The target was a fatty acid-binding protein from a fluke of the Echinostomatoidea. The site ran across several β-strands, with a hydrophobic patch beside a helix on one side and an acidic C-terminal stretch on the other.

The target sequence was: MTALIGEWEAVGHENLTAILAEIGTPEQVQRDVQGMRIRVTLDIQANEIFVRQSFDDKSFENTFVLGKEMQELTPDGRIVLATVTLESDIKLSHKQKHGFTETTIIRELVDDQMVTTFRIHDSTAKIYYKRIGDPQDTEKHFLHNVTDEDEEFEILSAEPE

The starting binder, a 123-residue nanobody, was: QVQLVETGGGLVQAGGSLRLSCAASGSTSSIQAMGWFRQAPGKEREFVATINWIFGRAYYADSVKGRFTISRDNGKNMVYLQMHSLKPEDTAIYYCAARERQRGTGRITFDYWGQGTQVTVSS

Computed backbone of the complex, before any changes:
């Protein structure tokens, strides 16, 4: 139903280094990201949204219950409280709380591109994506399809050093 | 699936150093994070350190902060735990763990585990 469902490949970005610096990413990673192929897969079933973020041949996958605040391990390694909301068929809001800091991520369709906007403090970055296909290999990652059989370990909320 | 094999455990004097290694093999492309946990005799398994696989952000338990360093070598699918200033309290079986996906709306979970390597710190 939503126009954001799909597989997307980054074709450009603005100010990405500033956001990576704000979240404490090592300088080498900040440089390396400039040359990486970045892809995002979005898929929705029922009240859940699946997000796969790929950096070259590595991927990071999270599934969210829309509108529910829940713990998220971010691709950059933060443990945050996240709320993902589908605001319209063309706009997705993803808020992340880490201590007293809030990061907002807006994904929206502008013409035929998905534009993702990151904001933290006074910094803003954008990534521009073109659609490259439909979502693949997503079914097993929806929480209503996952059997909760593995041992859970709590990583206590920790401030980055 | 993913297999994890720990090496580097052993006997060491208090104040000494050890470096643990964990080799990941199998279908590793979706690993989000790797970490180290430990279990002392008669105690529950506890968190030691974790490292984000793609970007390298690390977190440490308070009891090891400043003494242990987790690192990774993405090209070799290896994670390391460098341990310094070891204390008898650090004696435990150390387990490597890997996280592939979220399994619920609660706590952060780990999907794959190694067999463990013994670290013994004598006084």
């Amino acid at each position: 139903m939503t126009a954001l469902i799909g597989e997307w490949e980054a074709v450009g970005h603005e100010n990405l280094t500033a956001i990576l610096a704000e979240i404490g990413t090592p300088e080498q990673v900040q440089r390396d990201v400039q040359g990486m192929r970045i892809r995002v897969t979005l898929d929705i079933q029922a009240n859940e949204i699946f997000v796969r973020q790929s950096f070259d041949d590595k991927s990071f996958e999270n599934t969210f219950v829309l509108g529910k605040e829940m713990q998220e391990l971010t691709p950059d390694g933060r443990i945050v409280l996240a709320t993902v909301t589908l605001e319209s068929d063309i706009k997705l809001s993803h808020k992340q709380k880490h201590g007293f800091t809030e990061t907002t991520i807006i994904r929206e369709l502008v013409d035929d591109q998905m534009v993702t906007t990151f904001r933290i403090h006074d910094s803003t970055a954008k990534i521009y994506y073109k659609r490259i296909g439909d979502p693949q290999d997503t079914e097993k990652h929806f929480l209503h399809n996952v059997t909760d059989e593995d041992e859970e370990f709590e990583i206590l909320s920790a401030e980055p050093e | 699936q993913v297999q994890l094999v720990e090496t580097g455990g052993g006997l060491v004097q208090a104040g000494g150093s050890l470096r643990l290694s964990c080799a990941a093999s199998g279908s590793t492309s979706s690993i989000q994070a790797m970490g180290w946990f430990r279990q002392a005799p008669g105690k529950e398994r506890e968190f030691v350190a974790t490292i984000n696989w793609i970007f390298g952000r690390a977190y440490y338990a308070d009891s090891v902060k400043g003494r242990f360093t987790i690192s990774r070598d993405n090209g070799k699918n290896m994670v390391y735990l460098q341990m310094h200033s070891l204390k008898p309290e650090d004696t435990a079986i150390y387990y490597c763990a890997a996280r592939e996906r979220q399994r619920g709306t609660g706590r952060i979970t780990f999907d794959y585990w190694g067999q463990g390597t013994q670290v013994t710190v004598s006084s």

Numbering is sequential along each chain and follows no antibody scheme. All structures and binding effects here are computed, and only experiments could confirm them.

In the starting model, the binder's CDR2 rested on the hydrophobic patch, while CDR3 and part of the framework met the C-terminal stretch. Each variant was made from, and compared with, the best design so far, called the template.

S29Q, in CDR1, left predicted affinity about the same. The serine had only grazed target Asp57, Lys58 and Ser59, and the longer glutamine brushed Lys58 alone, suggesting a position at the rim of the interface.

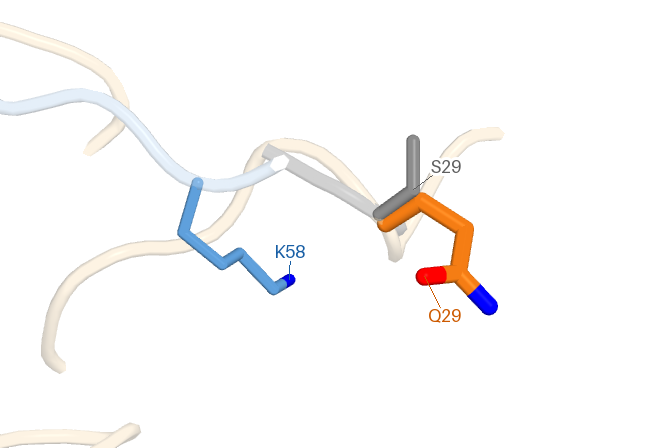
S29Q is shown near target Lys58, with the old binder laid onto the new pose, the old side chain gray, the new one orange and the target blue. Only one of the repeated predictions is pictured each time, with dashes for its possible hydrogen bonds; some don't hold up in repeat predictions, and the text doesn't count them.

S29A also ranked level with the template. Alanine kept the same glancing contacts, so the serine hydroxyl seemed to contribute little. Small packing gains elsewhere brought no clear benefit, and the starting design remained the template.

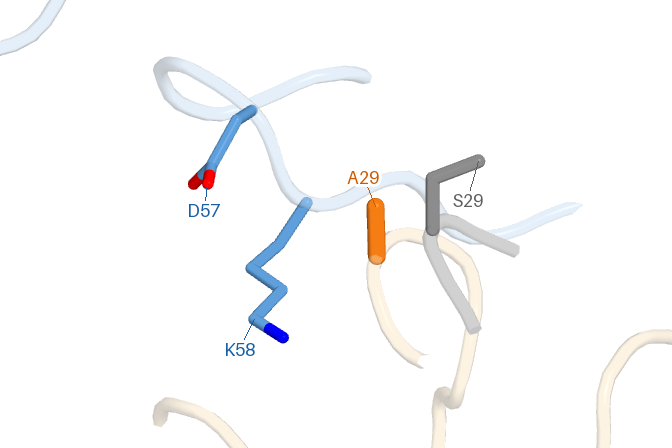
S29A is shown beside target Asp57 and Lys58.

G106K, in CDR3, made no appreciable difference by the score and was not kept. Glycine had lain just within reach of target Gln71. Lysine also skimmed Glu152, but formed no salt bridge despite the complementary charge.

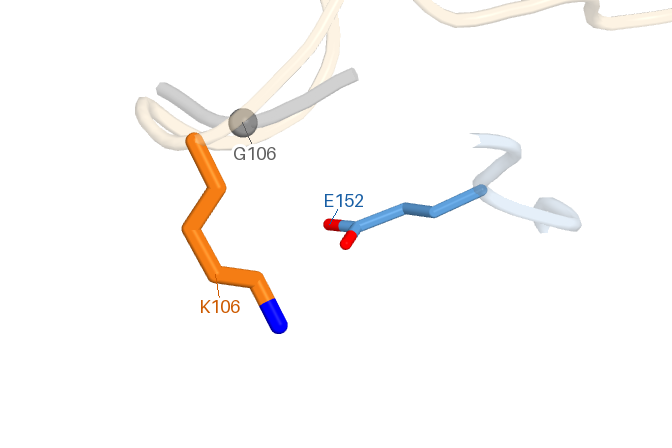
G106K is shown near target Glu152.

Q32R in CDR1, together with D111Y in CDR3, ranked lower. Binder Gln32 had packed against target Phe60 and hydrogen-bonded to the Glu61 backbone, while binder Asp111 had sat near the like charge of target Asp150. The variant could not be placed reliably, so its contacts were unknown, and neither replacement could be blamed alone.

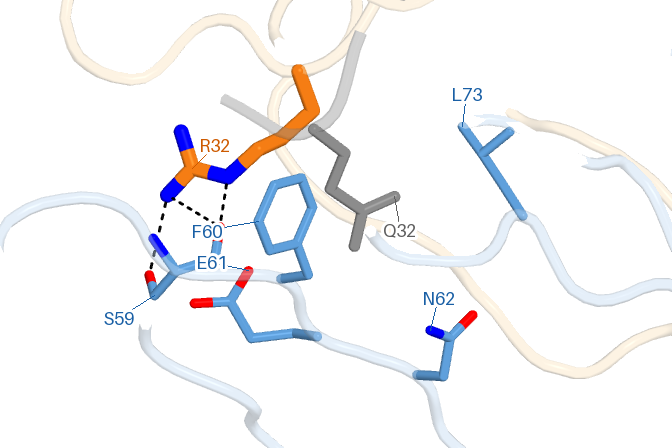
Q32R is shown with target Ser59, Phe60, Glu61, Asn62 and Leu73.

With R107L, in CDR3, predicted affinity rose. Arginine had made a salt bridge with target Glu154, whereas leucine lay against Glu152, Phe153 and Glu154. New hydrogen bonds involving the backbone joined binder Thr105 to target Glu152 and binder Gly106 to target Gln71. Broader packing and a better-seated loop probably outweighed the lost ion pair, and this variant became the template.

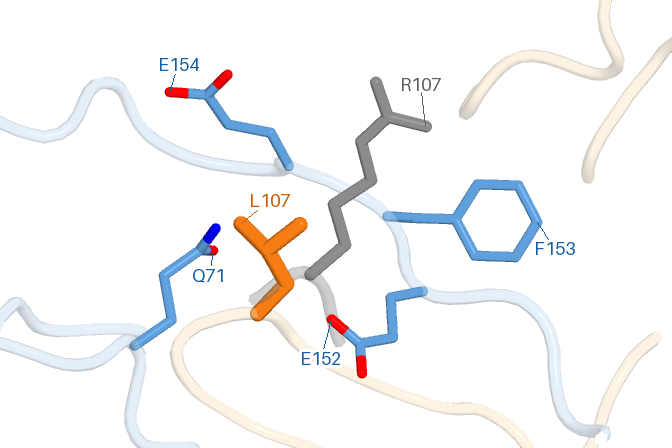
R107L is shown with target Gln71, Glu152, Phe153 and Glu154.

The CDR3 pair T105G and F110D was far inferior by the score. Threonine had touched target Leu143 and made a backbone hydrogen bond to Glu152, while phenylalanine had only grazed Glu151 and Ile155. No dependable pose emerged. Added flexibility, or a charge in place of a ring that supported the loop, could have been responsible.

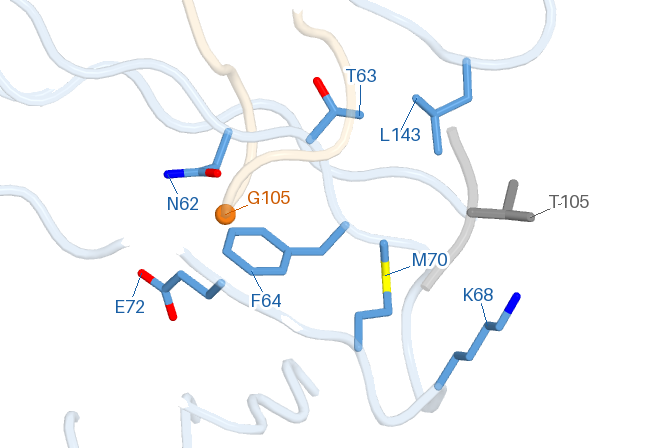
T105G is shown near target Lys68, Met70 and Leu143, with the variant laid onto the earlier design's pose.

T105R increased predicted affinity and was carried forward. Arginine preserved the threonine's contacts with target Leu143 and Glu152, and added a salt bridge to Glu48, a backbone hydrogen bond to Lys68 and a hydrogen bond to the Leu143 backbone. Its long stem apparently maintained the packing while its charged tip reached an acid too distant for threonine.

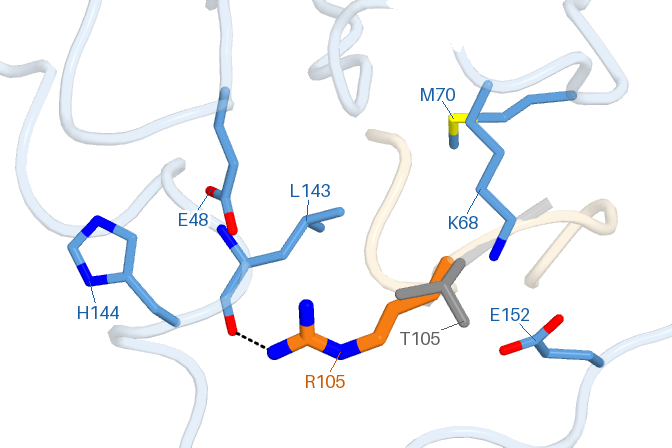
T105R is shown with target Glu48, Lys68, Leu143 and Glu152.

I54V and R57L, made together in CDR2, ranked higher and both entered the template. Valine kept the isoleucine's contacts with target Lys58 and Phe60 and added target Phe55. Binder Arg57 had formed a salt bridge with target Asp76 and hydrogen bonds to the Ile23 and Asp76 backbones, whereas leucine packed against Pro26, Val29 and Asp76. A nonpolar side chain plausibly suited this edge of the hydrophobic patch. However, the pose shifted and framework contacts changed too, and neither replacement was tested alone.

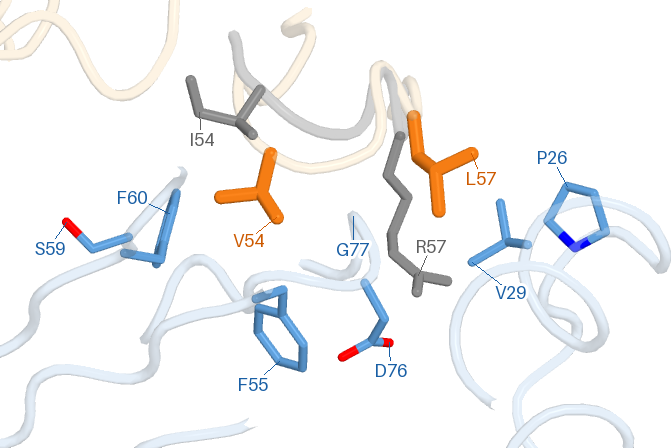
I54V and R57L are shown with target Pro26, Val29, Phe55, Phe60 and Asp76, with the old binder laid onto the new pose.

With G106E, in CDR3, predicted affinity fell sharply. Glutamate retained the backbone hydrogen bond to target Gln71 and gained a salt bridge with Lys68, but neighboring binder Arg105 lost its hold on target Glu48 and Val65. The new pair may have come at the cost of a more useful one. Lysine had been tolerated here, though with the opposite charge and before Arg105 and Leu107 were present.

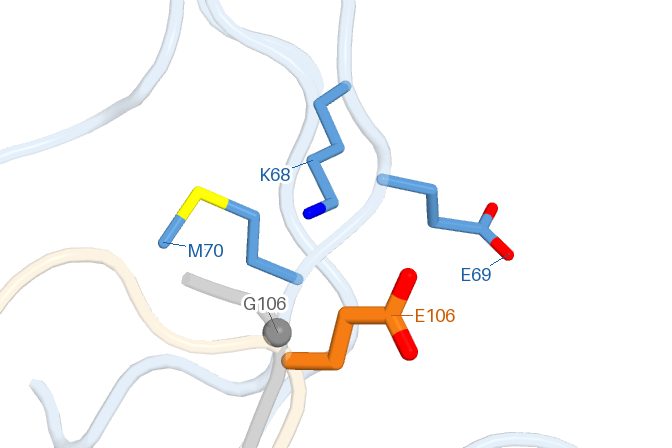
G106E is shown beside target Lys68, Glu69 and Met70.

Y59V, in CDR2, was superior by the score and gave the next template. Tyrosine had leaned on target Ile79, while the smaller valine fitted against Gly77, Arg78 and Ile79. Binder Phe47 also reached target Ile79, and binder Leu57 reached Gly77. Removing the bulky ring probably let these surfaces settle together, although binder Asn52 lost a hydrogen bond to the target Thr74 backbone.

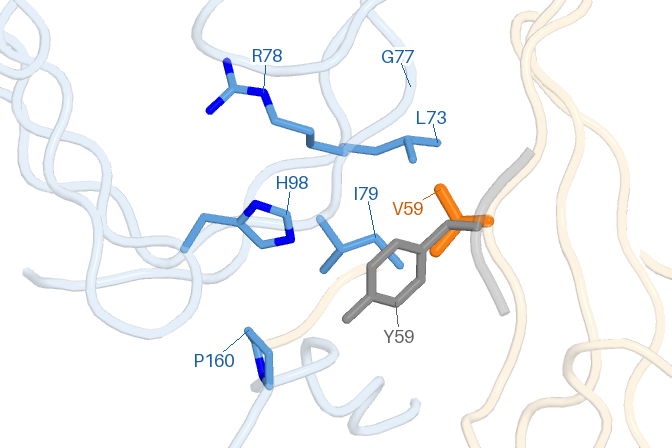
Y59V is shown with target Gly77, Arg78 and Ile79.

F55W, also in CDR2, was expected to hurt binding. The binder's phenylalanine had nestled among target Val29, Val33, Met36 and Phe55. Tryptophan kept these partners and added Pro75 and Asp76, but binder Phe47, Leu57 and Val59 lost contact with target Ile79, Val29 and Gly77, respectively. The larger ring seemed to gain its extra surface by displacing its neighbors.

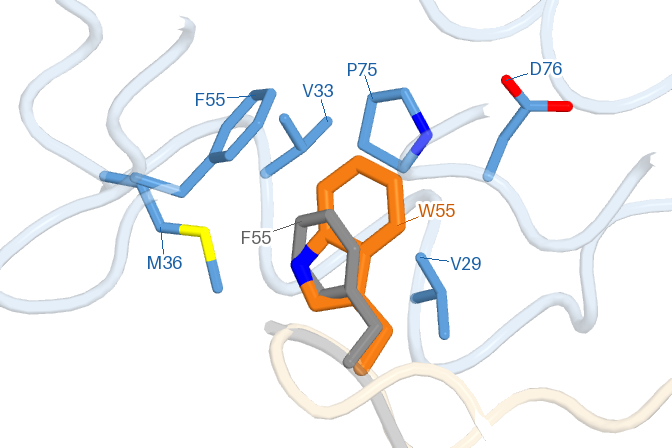
F55W is shown among target Val29, Val33, Met36, Phe55, Pro75 and Asp76.

D111F, in CDR3, decreased predicted affinity greatly. Aspartate had been close to target Asp150, an apparent repulsion, and phenylalanine found no consistent partner on the target. The contacts did not explain so large a loss. A role for the aspartate in shaping CDR3 was possible, and would also fit the earlier variant containing D111Y.

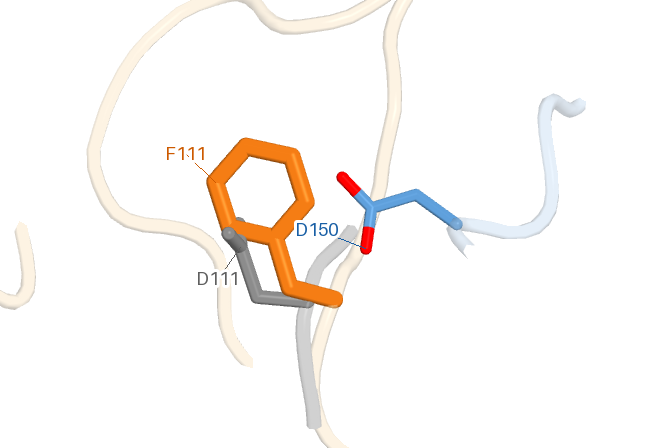
D111F is shown with target Asp150.

G106T combined with F110D, both in CDR3, ranked far lower. Threonine merely brushed target Gln71, losing the glycine's backbone hydrogen bond, and position 110 traded faint contacts with target Glu151 and Ile155 for one with Phe153. The pose moved, and binder Arg99 lost its hydrogen bond to target Asn62. Both variants containing F110D had fared badly, which cast suspicion on it without isolating its effect.

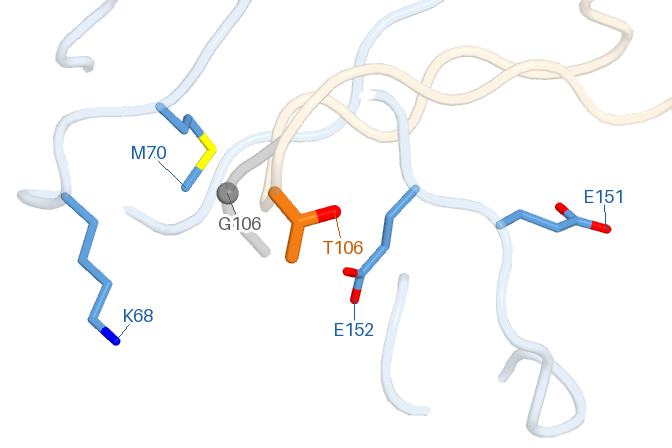
G106T is shown with target Lys68, Met70, Glu151 and Glu152.

For I108R, in CDR3, predicted affinity fell steeply. Isoleucine had made a backbone hydrogen bond to target Gln71 and packed against Gln71, Glu72, Leu73, Ile79 and Ile155, linking the strands with the C-terminal stretch. Arginine instead paired with target Glu159 in a shifted pose. The salt bridge appeared to be a poor exchange for that largely hydrophobic seat.

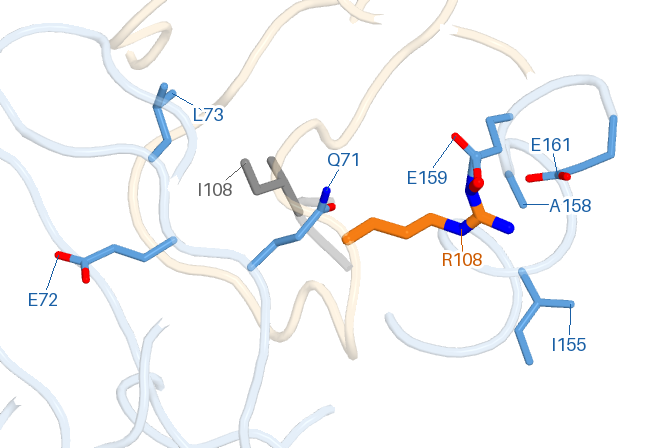
I108R is shown with target Gln71, Leu73, Ile155 and Glu159.

G104V, in CDR3, was far inferior by the score. Glycine had made only light contact with target Met70, Leu143 and Glu152. Valine packed against Thr63 and Val65, while binder Arg105 lost both its own contact with target Val65 and its salt bridge to Glu48. As with G106E, the added side chain probably dislodged the arginine next door.

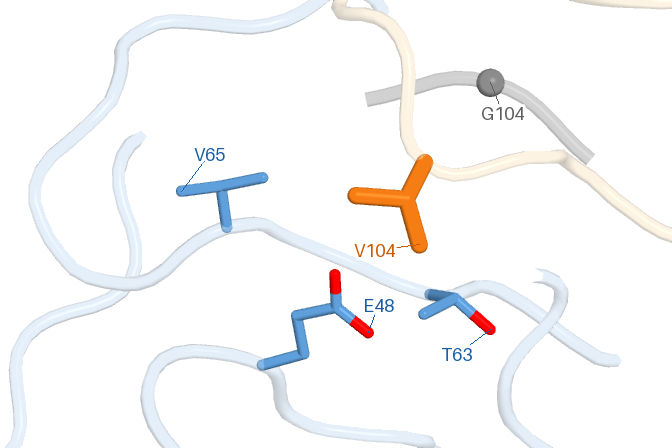
G104V is shown with target Glu48, Thr63 and Val65, with the old binder laid onto the new pose.

The best design overall carried I54V, R57L, Y59V, T105R and R107L. It ranked far higher than the starting nanobody, and its interface was predicted with confidence.

Its sequence was: QVQLVETGGGLVQAGGSLRLSCAASGSTSSIQAMGWFRQAPGKEREFVATINWVFGLAVYADSVKGRFTISRDNGKNMVYLQMHSLKPEDTAIYYCAARERQRGRGLITFDYWGQGTQVTVSS

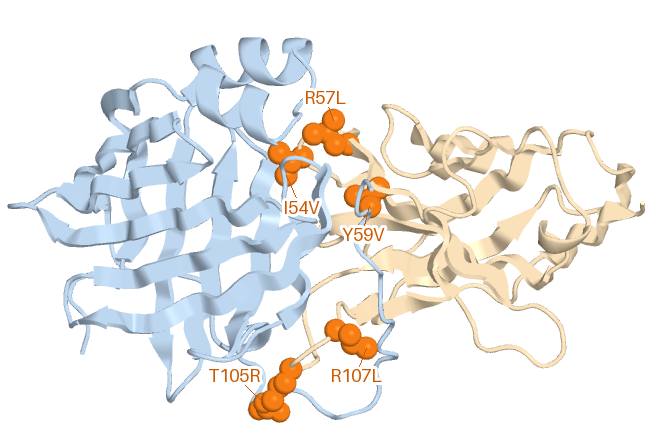
The whole final complex is shown with the target pale blue, the binder pale orange and the side chains that differ from the start as orange spheres.

Taken together, the predictions favored a binder with a closely fitted, nonpolar CDR2. Phenylalanine at 55 suited the patch around target Val29, Val33 and Met36 better than tryptophan, and compact Val59 suited target Gly77 to Ile79 better than tyrosine. Val54 and Leu57 were favored as a pair. Binder Gln32 held the target strand at Phe60 and Glu61, and framework Phe37, Phe47 and Trp113 covered target Phe153 and Ile155, while binder position 29 was indifferent to the replacements tried.

In CDR3, the predictions favored aliphatic side chains at 107 and 108, a long, positive arginine at 105 reaching target Glu48, and glycines on either side of it. They also supported keeping Asp111 and, less certainly, Phe110. The changes to avoid were those that traded hydrophobic packing for a salt bridge, as at 108, or gained local contacts at a neighbor's expense, as at 55, 104 and 106.